# Edits to a nanobody against a Bradyrhizobium HEAT repeat protein

Target, a HEAT repeat domain-containing protein from Bradyrhizobium: MGKLNDADERVRCSALHTLACDRCKEGACKPEEGEVLPKAIRLLARDPDAHVRAMAIEVVGQFVHTNALAAAAVSAAQQDDENSTVRKKAGWYVPGGPIYRRTKPRLGTIGAEQSR

Starting nanobody, numbered sequentially along the chain: QVQLQESGGGLVQAGGSLTLSCAVSGLDFEFFSFGWFRQAPGKEREFVAAIEAFGDTTYYTDSVKGRFTISRDNAKNTVFLQMNSLKPEDTAVYYCAAKVAGRSRRRMRESSVQYWGQGTQVTVSS

Modelled complex:
């Protein structure tokens, strides 16, 4: 998490990649929504490096089915980011996008407690 | 549930002033840019003003520059439009608009708005 504020864009990008990585599905590596999502959204909205913003999309995209701010953030990037590669990547995670569809949860998961 | 509720509209004489407010709930206010659009009878909805999240950068359509001021109060979750030196041409329904902040160098586009208010009527008489 502290590496997300590093002056070097390569360090910031690597930290985002680690937070987005499916390889860390064990609880020790899984990012907590309350800690990671606000920081990733801020980076997506403000980071001057397009590669960092593109990696922020991968972190934010983990929450597009369950968090309205996350869904709104990738939609905003898809429509308005100054960088065409960032806009294209964001498009994968908006409704209708290939990653959005591929990761869609089972019926009744969104808004429902998974304690069932 | 996201709500944008405008208030402060009404009838005013040319040369007069009004302050519009937009009370925002159901979203993380600090992450959003806000704007005002207006729609006169028989015309398309047009951009009026915007204020970005994360700082105080503002944008205005040319016809309102120097007369209108957009502002935001993050503690009250409220967006304002101070309208001075009103003209009959300012007569319209005014809409509050919201979108999540992004890396853009353009004013807020109508197609990028994610949440709209219901609108408040402003009528400027001669």
């Amino acid at each position: 998490m502290g590496k997300l504020n590093d002056a070097d864009e390569r360090v910031r990008c690597s930290a985002l990649h680690t937070l987005a990585c499916d390889r860390c599905k064990e609880g020790a590596c899984k990012p907590e929504e309350g800690e990671v999502l606000p920081k990733a959204i801020r980076l997506l909205a403000r980071d001057p490096d397009a590669h960092v913003r593109a990696m922020a999309i991968e972190v934010v995209g983990q929450f597009v089915h369950t968090n309205a701010l996350a869904a709104a953030a990738v939609s905003a990037a898809q429509q308005d980011d100054e960088n065409s590669t960032v806009r294209k990547k964001a498009g994968w995670y908006v409704p209708g996008g290939p990653i959005y569809r591929r990761t869609k949860p089972r019926l009744g998961t969104i808004g429902a407690e998974q304690s069932r | 549930q996201v709500q944008l509720q405008e208030s402060g509209g009404g009838l005013v004489q040319a040369g007069g002033s009004l302050t519009l407010s937009c009370a925002v709930s159901g979203l993380d206010f600090e992450f959003f840019s806000f704007g005002w659009f207006r729609q006169a009878p028989g015309k398309e909805r047009e951009f009026v003003a915007a204020i970005e999240a994360f700082g105080d950068t503002t944008y205005y359509t040319d016809s309102v520059k120097g007369r209108f001021t957009i502002s935001r109060d993050n503690a009250k979750n409220t967006v304002f439009l101070q309208m001075n030196s009103l003209k009959p041409e300012d007569t319209a329904v005014y809409y509050c608009a919201a979108k999540v902040a992004g890396r853009s160098r353009r004013r807020m586009r109508e197609s990028s708005v994610q949440y709209w208010g219901q609108g408040t009527q402003v009528t400027v008489s001669s």

All structures and binding effects here were computed, and none of the designs was made or measured.

## CDR2 and the target's R46

In trial 1, G55D improved predicted binding over the starting design. The CDR2 glycine had no stable contact, and the aspartate only grazed the target's R46. A negative charge near this arginine may have helped, though no salt bridge appeared. The design became the reference, the running best on which further edits were made.

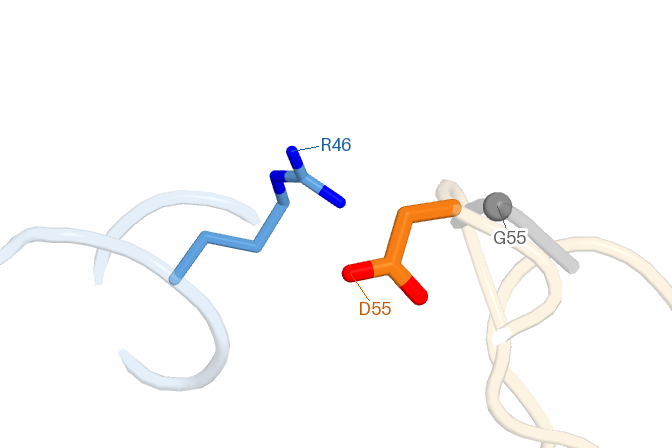
G55D beside the target's R46, with the old side chain in gray, the new one in orange and target residues in blue. Each close-up shows one of several predicted models, with close polar atoms joined by dashes; the text counts only contacts that most of the models share.

## CDR3 and the surface from A45 to E82

Trial 2 tested R103A, and predicted binding was reduced. This CDR3 arginine had formed backbone-to-backbone hydrogen bonds with the target's A45 and E82, a salt bridge to E82 and a hydrogen bond to the R46 backbone, despite lying near the like-charged R53. Of these bonds, alanine kept only the one to A45. The binder's S112 and Q114 also lost hydrogen bonds, suggesting that the loop sat differently.

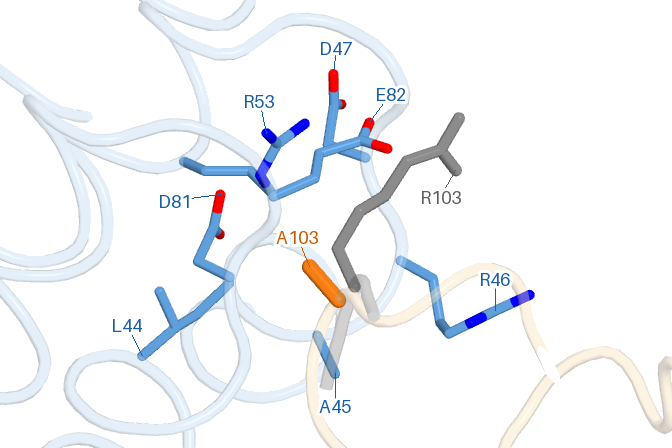
R103A among the target's A45, R46, R53 and E82.

R105N, in trial 3, also reduced predicted binding. The arginine had formed a salt bridge with the target's loop residue E82, whereas asparagine made no lasting contact. The binder's R103 lost its backbone bond to A45 as well, and new salt bridges from CDR2 to the target's R46 evidently did not compensate.

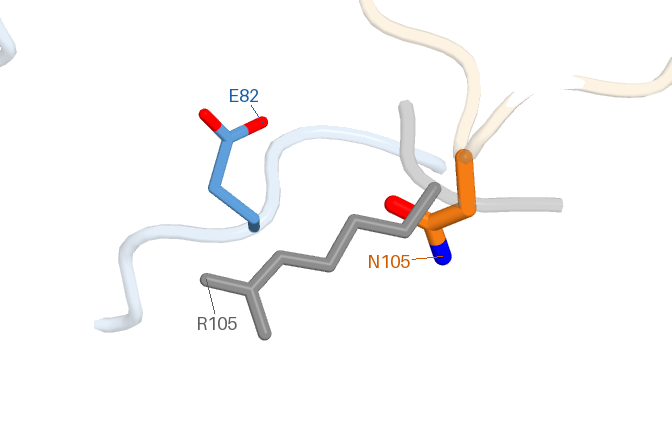
R105N near the target's E82.

With D55Q+A101P+R109T in trial 4, predicted binding was greatly reduced. Proline added packing against the target's I41 and A45, and glutamine still grazed R46. Threonine, however, lost the arginine's salt bridge to the target's D80 and hydrogen bond to the Q79 backbone. The binder's K99 also let go of D80. Weaker pairing with this aspartate was a plausible cause, but no edit was isolated.

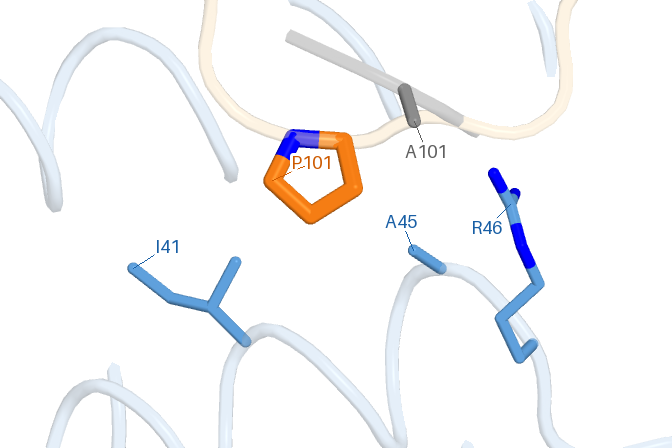
A101P beside the target's I41, A45 and R46.

Predicted binding was reduced by F31H+A101D+R105K in trial 5. In CDR1, phenylalanine had covered the target's P38, I41 and L69, while the more polar histidine reached only L69. Aspartate gained a salt bridge to the target's R46, but lysine failed to keep the one to E82. The new charge pair may have been outweighed by these losses.

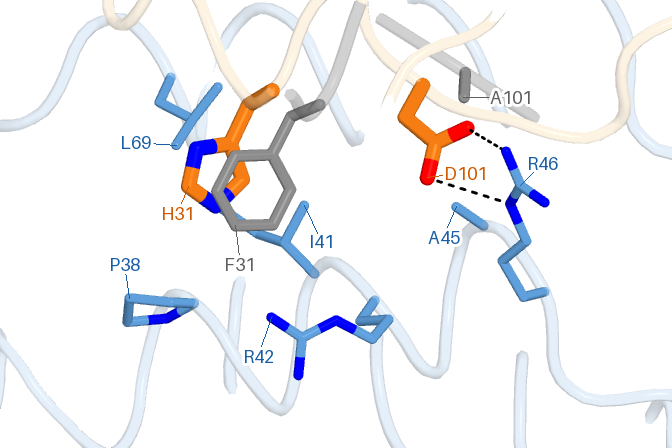
F31H and A101D with the target's P38, I41, R46 and L69.

Trial 6 combined E30Q+R105H+R109K and left predicted binding essentially unchanged. The edited positions lost their salt bridges to the target's R42, E82 and D80, respectively. Meanwhile the binder's E52 and D55 both paired with the target's R46, which may have offset this. None of the lost bridges was therefore indispensable. The reference was retained.

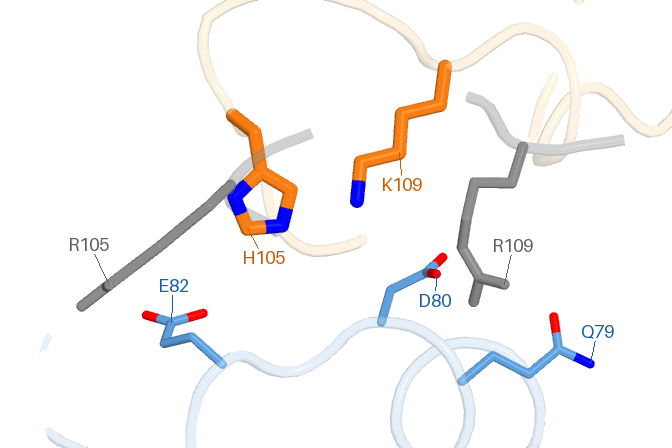
R105H and R109K near the target's Q79, D80 and E82.

In trial 7, F54L+D55G+R109N greatly reduced predicted binding. The binder's F54 had lain against the target's R42 and R46, as flat aromatic rings often do with arginines. The edits removed that ring, the neighboring negative charge and an arginine paired with the target's D80. No reliable bound structure emerged, so the new contacts could not be assessed.

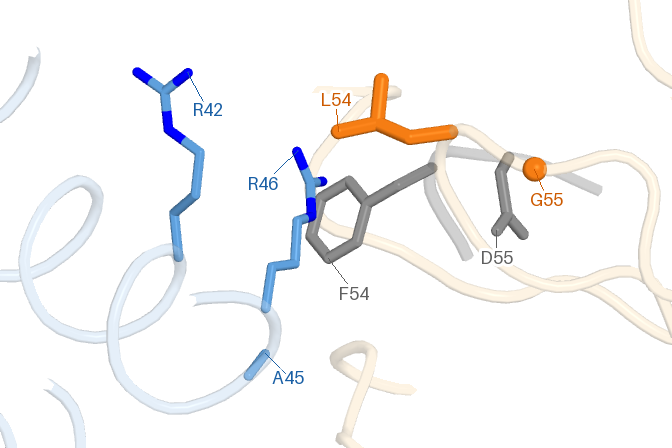
F54L and D55G with the target's R42, A45 and R46.

Trial 8 introduced S111E, which improved predicted binding. Serine and glutamate alike only brushed the target's Q79, and the sole gain was packing of the binder's F31 against the target's R42. The contacts did not clearly explain the result. This design, carrying G55D+S111E, became the reference.

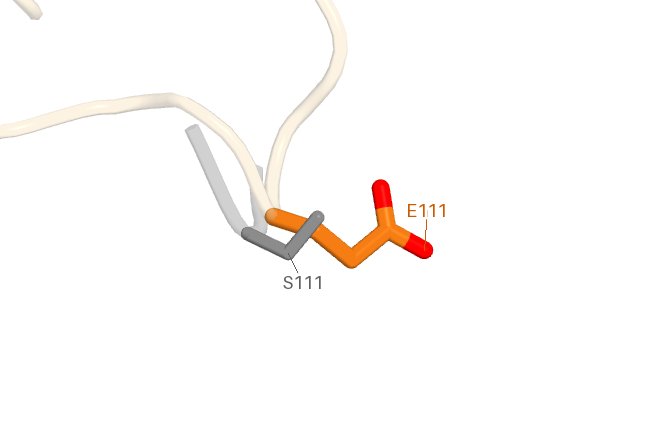
S111E, with no target residue near enough to be drawn.

R103Q in trial 9 left predicted binding greatly reduced. Glutamine rested against the target's R53 and D81 but lost the E82 salt bridge and the backbone bonds to both A45 and E82. Since backbone bonds need no particular side chain, their loss suggested that this stretch of CDR3 had shifted.

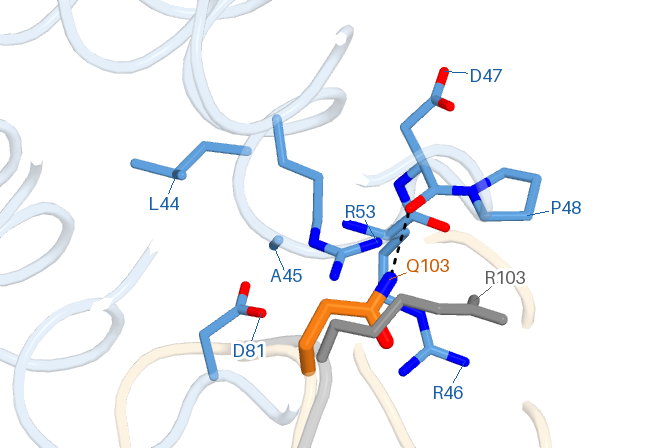
R103Q among the target's A45, R46, R53 and D81.

For E30D+R103F+Q114L in trial 10, predicted binding was reduced. Phenylalanine preserved both backbone bonds and packed broadly against the target, including P48 and R53, though it could form no salt bridge. The shorter D30 lost the bridge to the target's R42, and leucine lost the glutamine's hydrogen bond to the A72 backbone. Any of the three edits could have contributed.

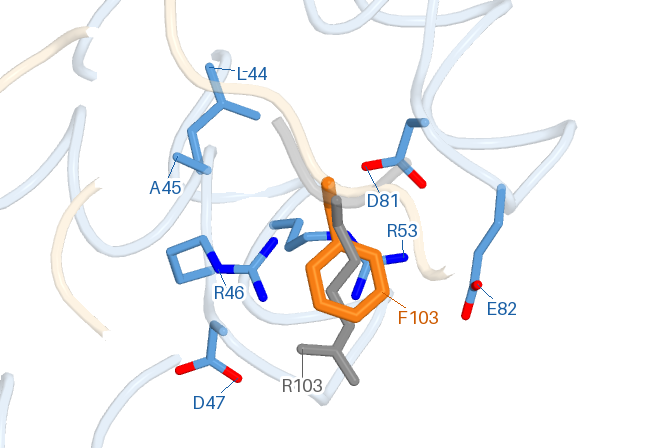
R103F among the target's A45, R46, R53 and E82.

## CDR3 and the helix from A72 to D80

In trial 11, predicted binding was improved by V100A. Valine had packed against the target's A72 and A73, whereas alanine touched only A72. Less contact thus accompanied a better outcome, perhaps because a small side chain let CDR3 settle more comfortably against the helix. V100A was carried into the reference.

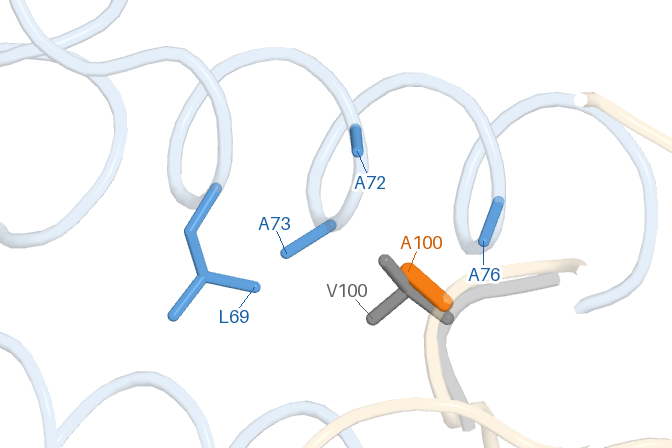
V100A facing the target's L69, A72, A73 and A76.

S104T, in trial 12, left predicted binding about the same. Serine had only skimmed the target's D80 and E82, and threonine made no persistent contact. The added methyl group seemed to matter little at this lightly engaged position, and the reference kept serine.

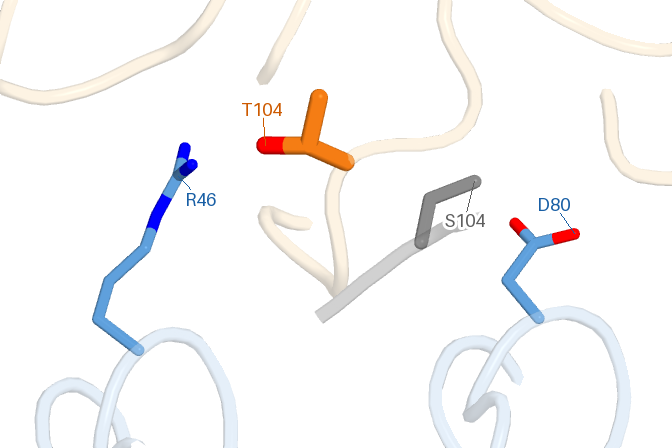
S104T near the target's R46 and D80.

Trial 13 tested A100H, and predicted binding was greatly reduced. Histidine restored contact with the target's A73, but the binder's F31 lost its packing on P38. Alanine, valine and histidine thus fared progressively worse with increasing size, consistent with limited room against this helix.

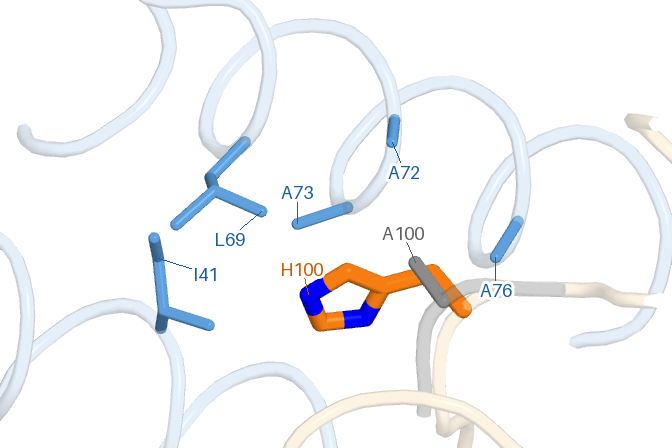
A100H facing the target's I41, L69, A72, A73 and A76.

G102A+R103A+R106G improved predicted binding in trial 14. Where glycine had only grazed the target's A45, A102 packed against A76 and made a backbone hydrogen bond to R46. A103 gave up the E82 salt bridge but removed the positive charge beside the target's R53. Unlike in trial 2, it kept the backbone bonds to both A45 and E82. Position 106 had no stable contact before or after.

The altered surroundings may have held the loop in a shape that no longer needed R103, although no single edit could be credited. All three entered the reference.

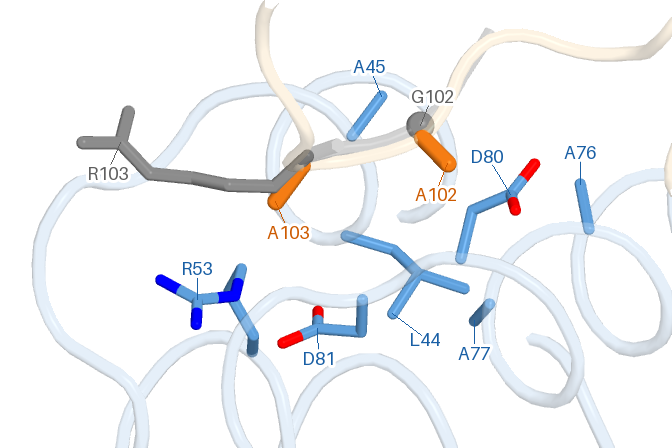
G102A and R103A with the target's A45, R53, A76 and D80.

## The three CDRs across both helical patches

Trial 15 combined F31W+S33W+E52D, and predicted binding was reduced. W31 kept the phenylalanine's contacts and added the target's R42, while W33 found no partner where serine had grazed R46. Shortening E52 to aspartate broke its salt bridge with the target's R46, and the binder's A102 lost its bond to the same residue. A looser hold on R46 was a possible cause.

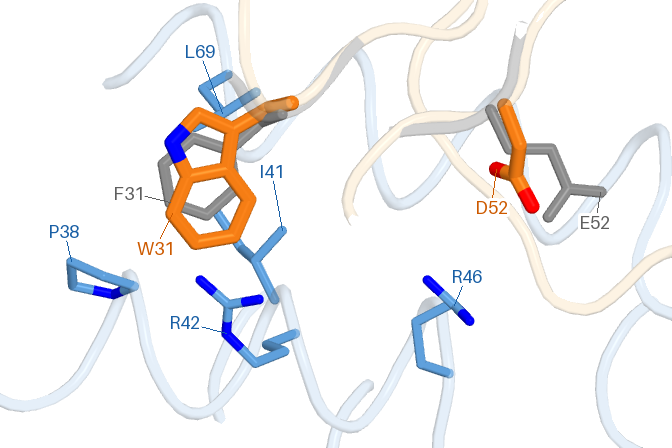
F31W and E52D with the target's P38, I41, R42, R46 and L69.

In trial 16, S112L greatly reduced predicted binding. The serine in CDR3 had hydrogen-bonded to the target's D80. Leucine packed against Q79 and D80 but offered the carboxylate no donor. The binder's Q114 and F32 also lost contact with the target's A72 and L69, respectively, suggesting that the added bulk displaced nearby parts of the interface.

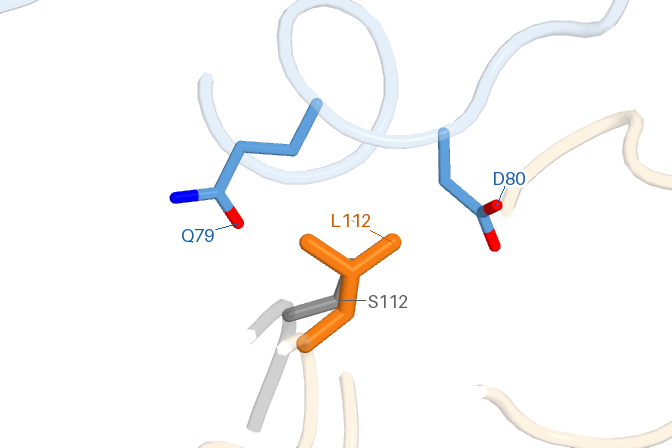
S112L beside the target's Q79 and D80.

Predicted binding was greatly reduced with F32G+S33D+A102L in trial 17. The edits removed a ring that had covered the target's L69 and A72, placed an acid near R46, and enlarged the alanine lying against A76. Lost packing or crowding could have been responsible, but the complex was too uncertain to show which.

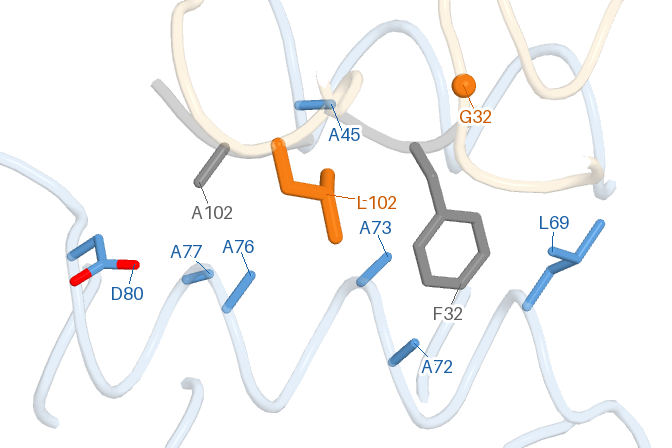
F32G and A102L with the target's L69, A72, A73 and A76.

D28H+F54Y+Q114E, in trial 18, greatly reduced predicted binding. Histidine still touched the target's L69, and tyrosine kept R42 and R46 while adding A45. Glutamate, whose charged side chain cannot donate a hydrogen bond, lost the link to the target's A72 backbone. The binder's A53 and A102 also lost their backbone bonds to R46. These losses may have outweighed the extra packing, and the reference stood.

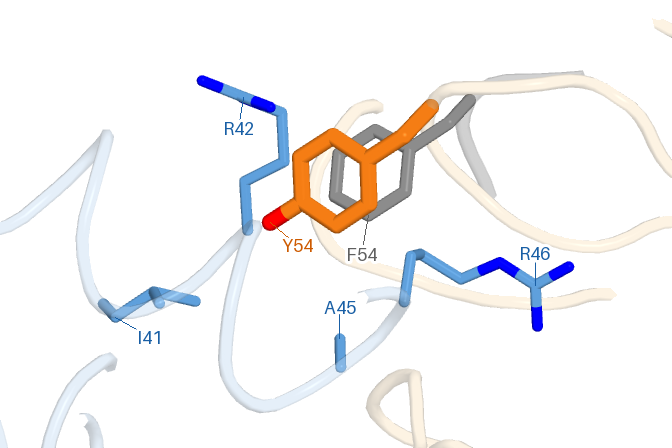
F54Y beside the target's I41, R42, A45 and R46.

## The whole interface

The best design was that of trial 14, carrying G55D+V100A+G102A+R103A+R106G+S111E. Its predicted binding was greatly improved over the start, and its interface was modelled with confidence.

Final sequence: QVQLQESGGGLVQAGGSLTLSCAVSGLDFEFFSFGWFRQAPGKEREFVAAIEAFDDTTYYTDSVKGRFTISRDNAKNTVFLQMNSLKPEDTAVYYCAAKAAAASRGRMREESVQYWGQGTQVTVSS

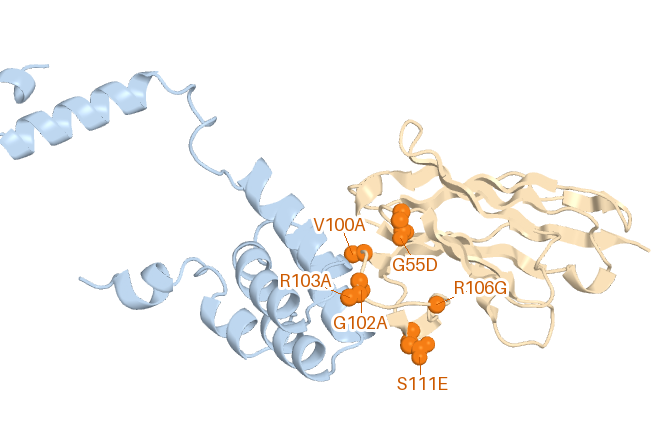
The final complex, with the target in pale blue, the binder in pale orange and side chains that differ from the start as orange spheres.

The predictions favored aromatic cover for the target's P38, I41, L69 and A72, supplied by the binder's F31 and F32. Around the target's R46 they favored the ring of F54, a glutamate at 52 with the reach for a salt bridge, and an aspartate at 55. The target's D80 was served by K99, R109 and the small donor S112, while Q114 bonded to its A72 backbone. Of these preferences, only D55 and S112 were tested by single edits.

In the middle of CDR3, the predictions favored a close fit, with alanines at 100 and 102 against the target's A72 and A76, and the backbone of 103 bonded to its A45 and E82. Alanine at 103 was favored only alongside other edits. Glutamate at 111 was favored without a clear contact to explain it.

The predictions argued against bulk at binder positions 100 and 112, glutamine at 103 and asparagine at 105. They also disfavored combinations that gained packing while giving up polar bonds to the target's R46, A72 or D80.